# Mutating a minibinder against a Moraxella transferrin-binding protein domain

The target was a beta-barrel domain from transferrin-binding protein B of Moraxella lacunata, a member of a family that helps bacteria obtain iron from host transferrin.

Target sequence: MVSYDGSSLYVHDNNIKVGAGSKFSVNFDQKTLTGTVAGVDLPNELIKLSATIKGNTFSGTQQNDKINIRTEGAFYGKNASELSGVFASDDGAVKGAYGARKQ

Starting minibinder, 85 residues: MRLTIFSLGNFIFFVLHPPDGPPPELRAYDPDDEDQPRTVTVGDFTITVIDDDEREVTDPDGNEWEVELDERRDDISTYSIERDD

The site lay mostly on the target's strands. Small residues such as G85, G96, A97 and G99 sat among the hydrophobic L9, V11, I16 and V86, with polar S84 and charged E72, E82, K95 and R101 also on this surface.

Every structure and binding outcome described here was computed, not measured. Each step mutated the parent sequence, meaning the best design so far, and was compared with it. Mutated residues always belong to the binder, and the partners they contact belong to the target.

## Step 1: F6H, P22E and P60A

F6, on the binder's first strand, lay against target S84, G85 and V86. In the loops, P22 grazed R101 and P60 had no consistent partner. Predicted affinity rose with the three mutations, and this became the parent sequence.

H6 kept the phenylalanine's contacts and added a hydrogen bond to S84, while E22 made a backbone hydrogen bond to R101. A60 stayed clear of the target. A polar ring plausibly suited a patch with serine beside valine, but the gain could not be assigned to one mutation.

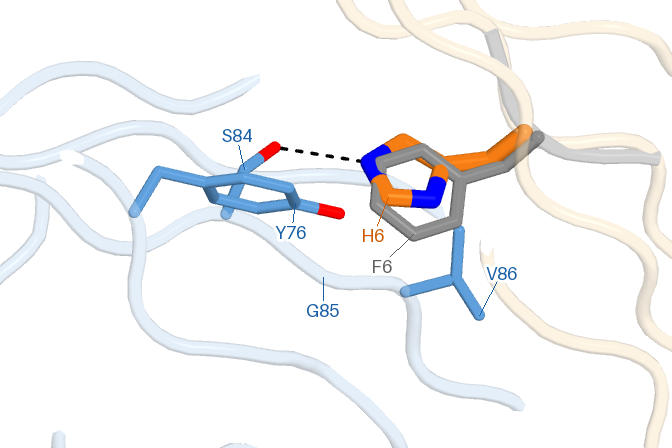
F6H near target Y76, S84, G85 and V86, with the old side chain gray, the new one orange and target residues blue. Dashes in these pictures mark polar contacts in a single prediction; only those that persist from model to model count as bonds in the text.

## Step 2: T78W

T78, on the eighth strand, only brushed target Y76. With tryptophan there, predicted affinity fell.

W78 reached G73 and A74 and hydrogen-bonded to Y76, but binder H17 lost its bond to the A100 backbone and its contact with R101. The large ring may have gained its contacts at the expense of the fit elsewhere.

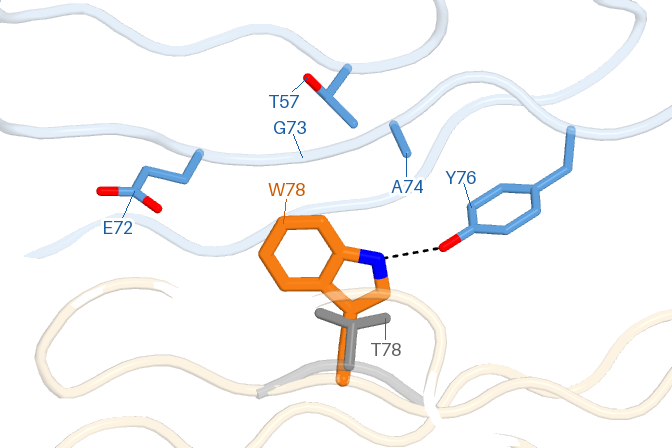
T78W with target T57, E72, G73, A74 and Y76.

## Step 3: F13L

From the second strand, F13 spanned target L9, V11, K95, G96 and A97. The leucine variant was expected to be a weaker binder.

L13 retained only G96 and A97. Glycine and alanine leave the sheet surface exposed, and a broad ring could probably cover it and reach the surrounding side chains in a way leucine could not.

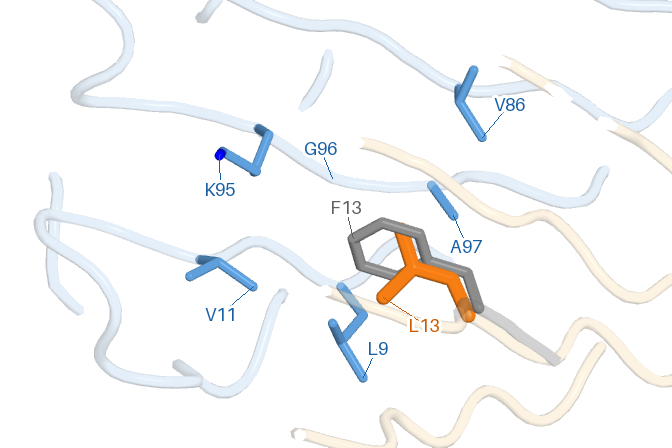
F13L among target L9, V11, V86, K95, G96 and A97.

## Step 4: L8V, H17L and L26A

L8 touched target V86 and K95. H17 lay against E82, G99 and R101 and hydrogen-bonded to the backbone of L83 and A100. L26, on the third strand, covered S7, S8, L9, A97 and Y98. The triple mutant was inferior by the score.

V8 kept its partners, but L17 held only E82 and G99, and A26 hardly reached S8 and L9. Both the lost hydrogen bonds and the lost hydrophobic cover were plausible causes.

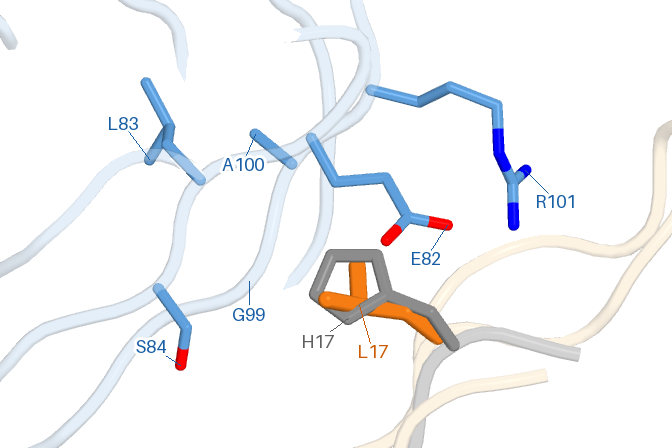
H17L with target E82, L83, S84, G99, A100 and R101.

## Step 5: L26I

Here L26 alone was changed, in its seat on target S7, S8, L9, A97 and Y98. Predicted affinity was about the same, and the parent sequence was kept.

I26 touched the same residues, suggesting that the patch accepted an aliphatic side chain of this size with either branching pattern.

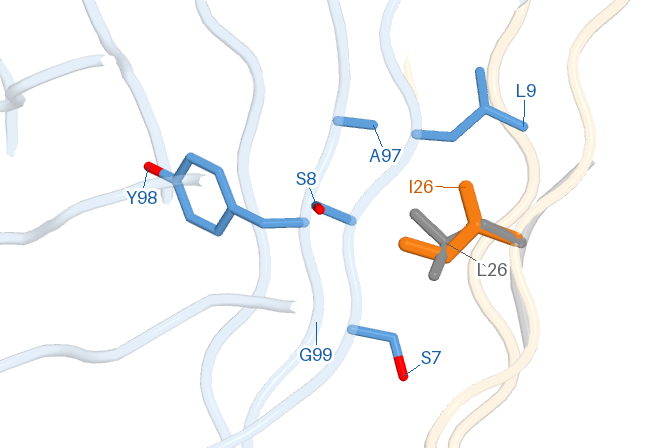
L26I over target S7, S8, L9, A97, Y98 and G99.

## Step 6: R2I, G21A and L26F

R2 rested on target Y76 and formed a salt bridge with E82, G21 skimmed R101, and L26 covered the patch around L9 and A97. Together these mutations lowered predicted affinity.

I2 touched Y76 and E82 but could not pair with the charge, A21 remained marginal, and F26 missed A97. Binder H17 also exchanged its bonds to the target backbone for one to E82. The missing salt bridge or a shift caused by the larger ring could have been responsible.

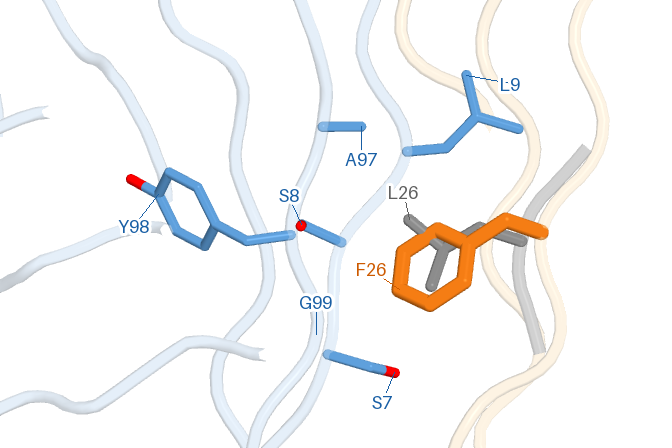
L26F beside target S7, S8, L9, A97, Y98 and G99.

## Step 7: H17R, P18L and L26A

H17 bonded to the backbone of target L83 and A100, its loop neighbor P18 made a backbone hydrogen bond to R101, and L26 lay across S7 to L9, A97 and Y98. Predicted affinity fell sharply.

The binder could no longer be placed reliably, so there were no new contacts to interpret. Disturbing several contact points at once may have been too much, particularly with an arginine introduced near target R101.

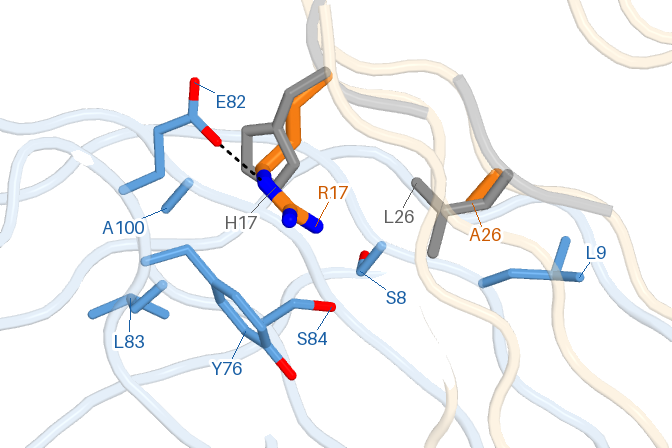
H17R and L26A with target S8, L9, Y76, E82, L83, S84 and A100.

## Step 8: R27L

R27, on the third strand, made only glancing contact with target L9. Leucine left the score essentially level, and the mutation was not carried forward.

L27 was just as peripheral. Its greater hydrophobicity presumably counted for little with so little target surface in reach.

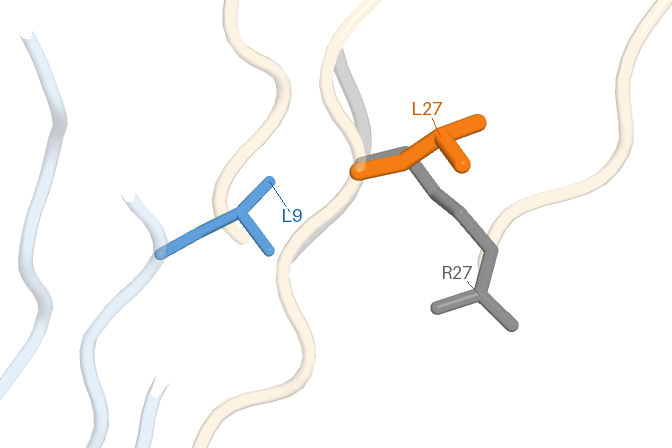
R27L near target L9.

## Step 9: V15K

V15 sat on the second strand, between binder F13 and H17, touching target Y98. The lysine variant was expected to be a much weaker binder.

No trustworthy arrangement of the complex emerged. A long, charged side chain in the middle of the binding face would probably be both crowded and cut off from water.

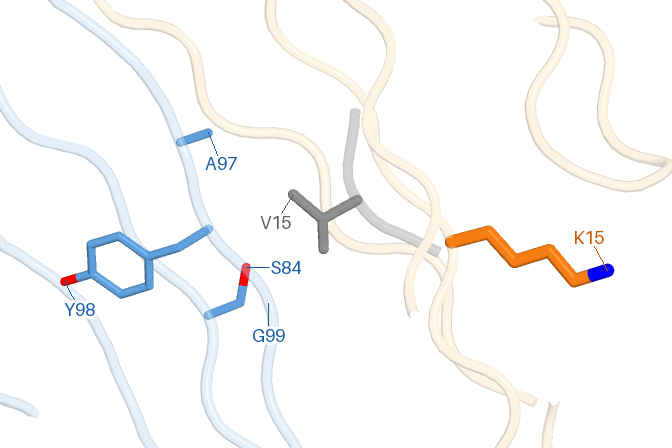
V15K, laid onto the earlier design's pose, with target S84, A97, Y98 and G99.

## Step 10: R2A

This time R2, with its contact to target Y76 and salt bridge to E82, was mutated alone. Predicted affinity was lower.

A2 still touched Y76, but the salt bridge was gone, as were the hydrogen bonds from binder H6 to target S84 and from binder H17 to target A100. The result suggested that the charge pair helped hold this edge, consistent with step 6.

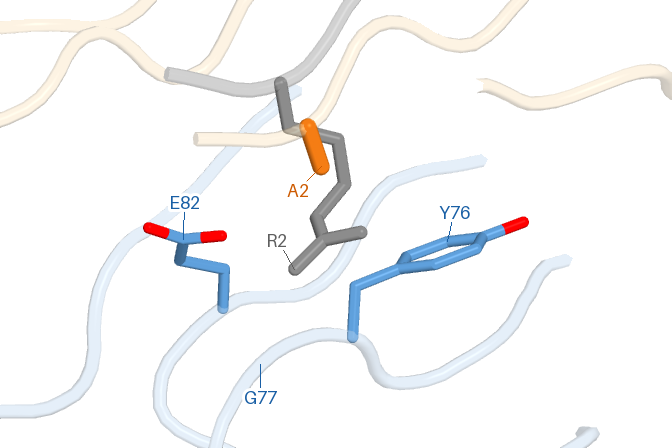
R2A with target Y76, G77 and E82.

## Step 11: H6S

H6 lay along target S84, G85 and V86 and hydrogen-bonded to S84. Replacing it with serine made the design inferior by the score.

S6 scarcely reached V86 and made no bond to S84. Polarity alone appeared insufficient, since both phenylalanine and histidine had offered a ring long enough to cover this stretch.

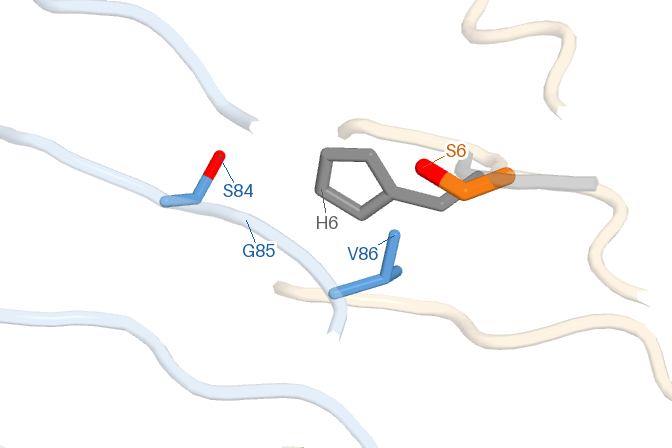
H6S facing target S84, G85 and V86.

## Step 12: P31L

P31 sat in a binder loop without any lasting contact with the target. Predicted affinity rose with leucine, and the variant became the parent sequence.

L31 did not engage the target either, and binder V15 lost its contact with target Y98. The contacts did not explain the gain. An effect on the binder's own loop conformation was one possibility.

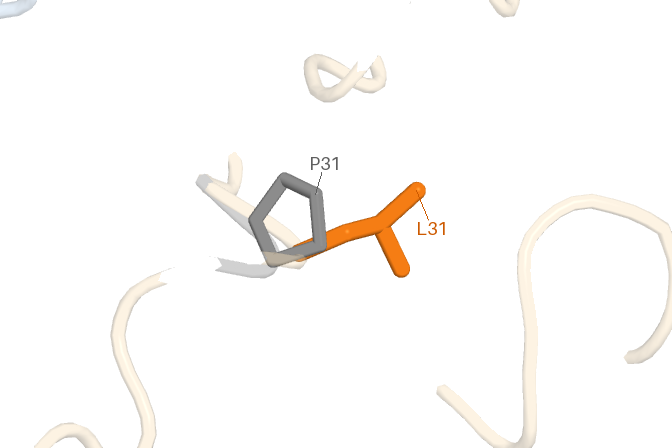
P31L, with no target residue close enough to be drawn.

## Step 13: I76M

I76, on the eighth strand, leaned on target E72 and V86. With methionine, the design was expected to bind more weakly.

M76 kept both partners, but nearby binder R73 lost its hold on target S59 and E72, and binder D75 lost its salt bridge to target R70. The more rigid, branched isoleucine may have positioned this segment better.

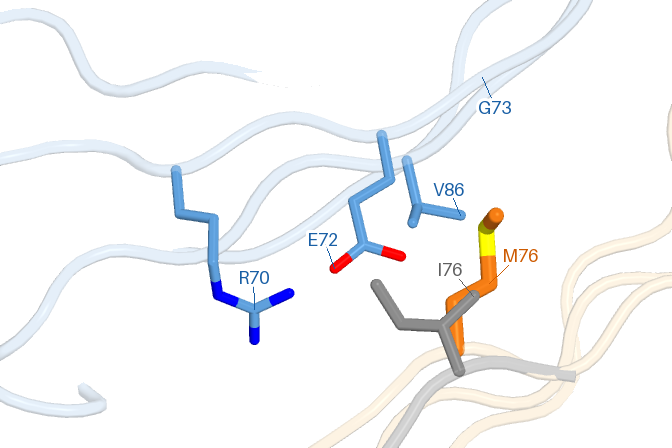
I76M with target R70, E72, G73 and V86.

## Step 14: H17L, A28H and D70R

H17 made its backbone bonds to target L83 and A100, A28 touched L9 and I16, and D70 lay at the fringe of Y76. Predicted affinity fell for this combination.

L17 contacted E82, G99, A100 and R101 without hydrogen bonding. H28 kept the alanine's partners, and binder R70 had no stable contact. The missing bonds at position 17 were a likely cost, although a polar ring against L9 and I16 could also have contributed.

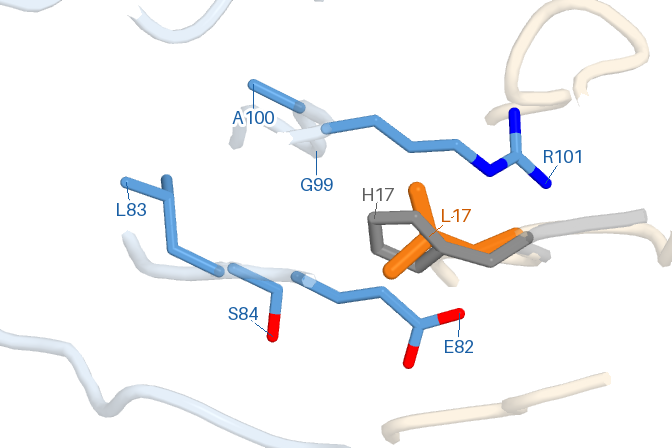
H17L beside target E82, L83, S84, G99, A100 and R101.

## Step 15: D74N

The loop residue D74 placed a negative charge close to that of target E72. Asparagine brought no real change in predicted affinity, so the parent sequence stood.

N74 removed the pairing of like charges but found no partner, and binder R73 lost its contacts with target S59 and E72. Either the repulsion was minor or those losses offset its removal.

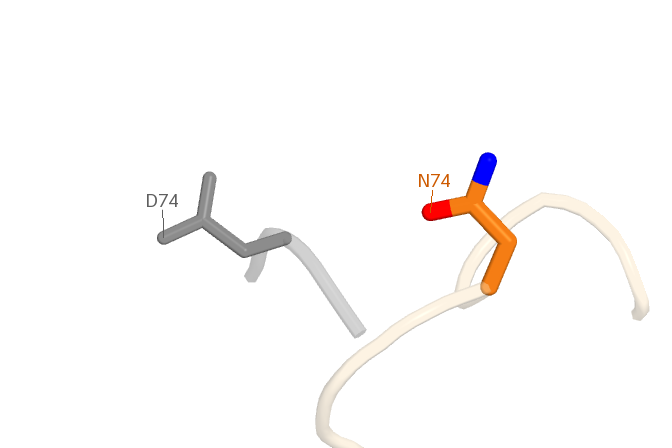
D74N, with the old binder laid onto the new pose and no target residue close enough to be drawn.

## Step 16: F11T

F11, on the second strand, contacted target V11, N14, I16 and K95. The threonine variant scored about as well and was not adopted.

T11 touched only K95, but hydrogen-bonded to it. New bonds also appeared from binder T4 to target S84 and from the binder G21 backbone to target R101. These may have compensated, or the ring may have contributed less than its contacts implied.

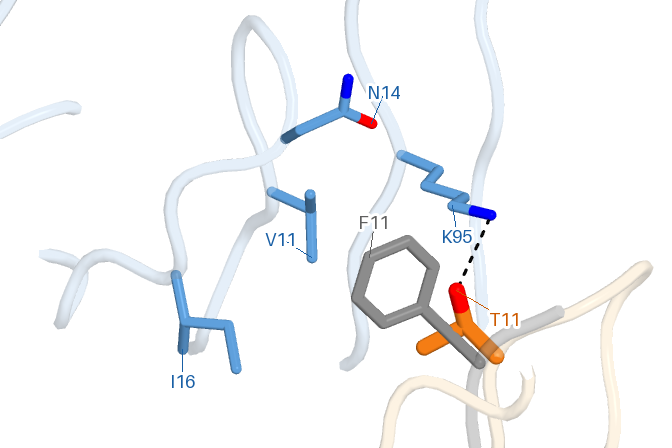
F11T with target V11, N14, I16 and K95.

## Step 17: F13I, P18T and G21A

F13 stretched from target L9 and V11 to K95, G96 and A97. P18 made a backbone bond to R101, which G21 only brushed. Predicted affinity was far lower after these mutations.

I13, like leucine earlier, held only G96 and A97, while T18 kept the backbone bond and A21 stayed marginal. Binder R73 and D75 also lost polar contacts. Removing the ring probably mattered, but the loop mutations may have deepened the drop.

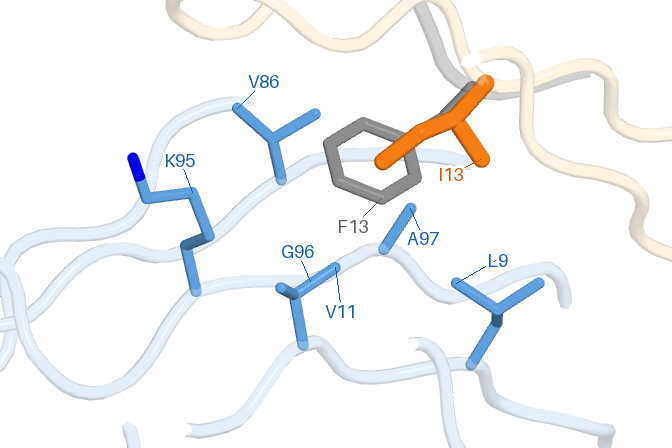
F13I among target L9, V11, V86, K95, G96 and A97.

## Step 18: N10H, H17M and D74N

N10, in a loop, grazed target N14 and K95. H17 bonded to the L83 and A100 backbone, and D74 sat near E72. This variant was inferior by the score.

H10 gained a hydrogen bond to N14. M17 lay against E82, G99, A100 and R101 without the histidine's bonds, and N74 had no partner. Since D74N alone had been neutral, suspicion fell on the other mutations, especially H17M.

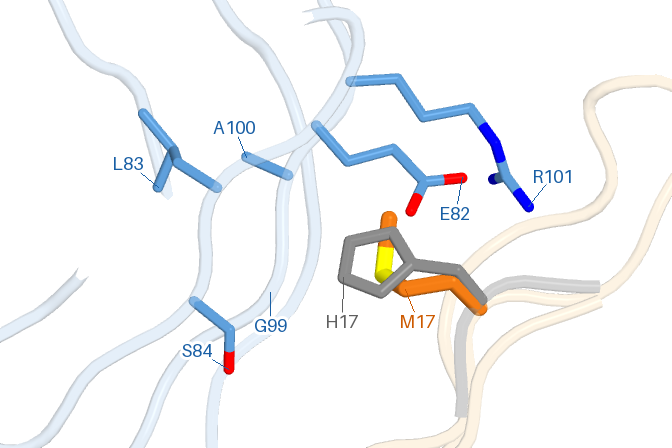
H17M with target E82, L83, S84, G99, A100 and R101.

## Step 19: L8F, H17F and E71K

L8 touched target V86 and K95, H17 bonded to the L83 and A100 backbone, and E71 lightly contacted T57. The result was expected to be a weaker binder.

F8 kept V86 and exchanged K95 for R70 and A88, while K71 stayed peripheral. F17 covered E82, S84, G99, A100 and R101 but could not hydrogen-bond as histidine had. Ring shape alone seemed insufficient there, though F8 may have shared responsibility.

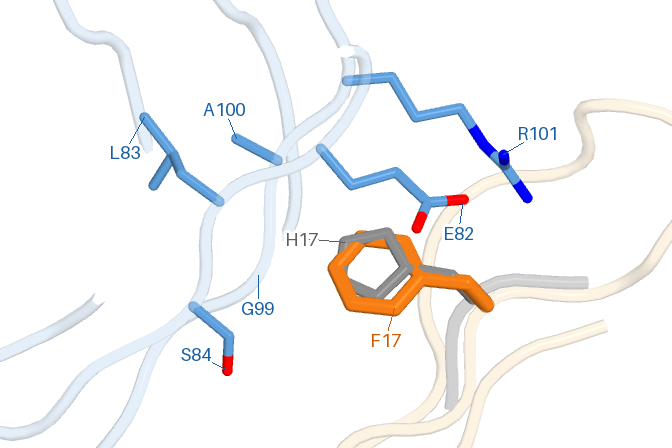
H17F against target E82, L83, S84, G99, A100 and R101.

## The final design

The best design came from step 12 and carried F6H, P22E, P31L and P60A. Its predicted affinity was much higher than that of the start, and its interface was modelled with confidence.

Final sequence: MRLTIHSLGNFIFFVLHPPDGEPPELRAYDLDDEDQPRTVTVGDFTITVIDDDEREVTDADGNEWEVELDERRDDISTYSIERDD

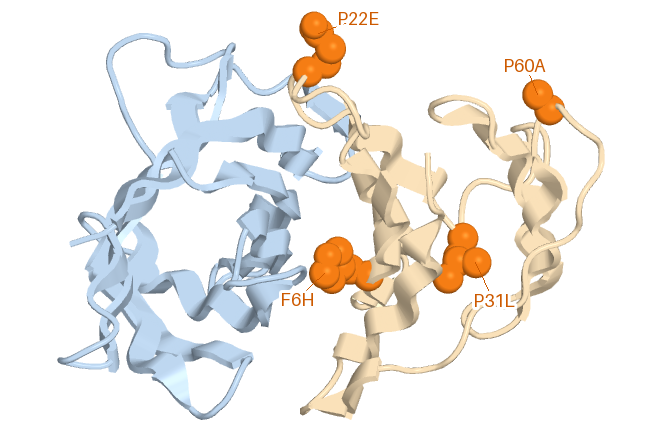
The final complex, with the target pale blue, the binder pale orange and side chains that differ from the start as orange spheres.

## What this target wants from a binder

The predictions favored a strand face that covered the target's small residues with well-fitted side chains. Binder position 13 did best with phenylalanine over target G96 and A97, reaching L9, V11 and K95. Position 26 accepted leucine or isoleucine against S7 to L9, A97 and Y98, and isoleucine at 76 was preferred to methionine beside V86.

They also favored specific polar contacts: binder R2 paired with target E82, binder H6 covering and bonding to S84, and binder H17 bonding to the L83 and A100 backbone. Every design that replaced H17 scored lower, although each carried other mutations too.

The changes to avoid, by these predictions, were lysine at binder position 15, tryptophan at 78, and smaller side chains at 2, 6 or 13. Positions 11, 27 and 74 tolerated the single mutations tried. Leucine was favored over proline at 31 despite making no consistent target contact, so the binder's loops deserved attention alongside its binding face.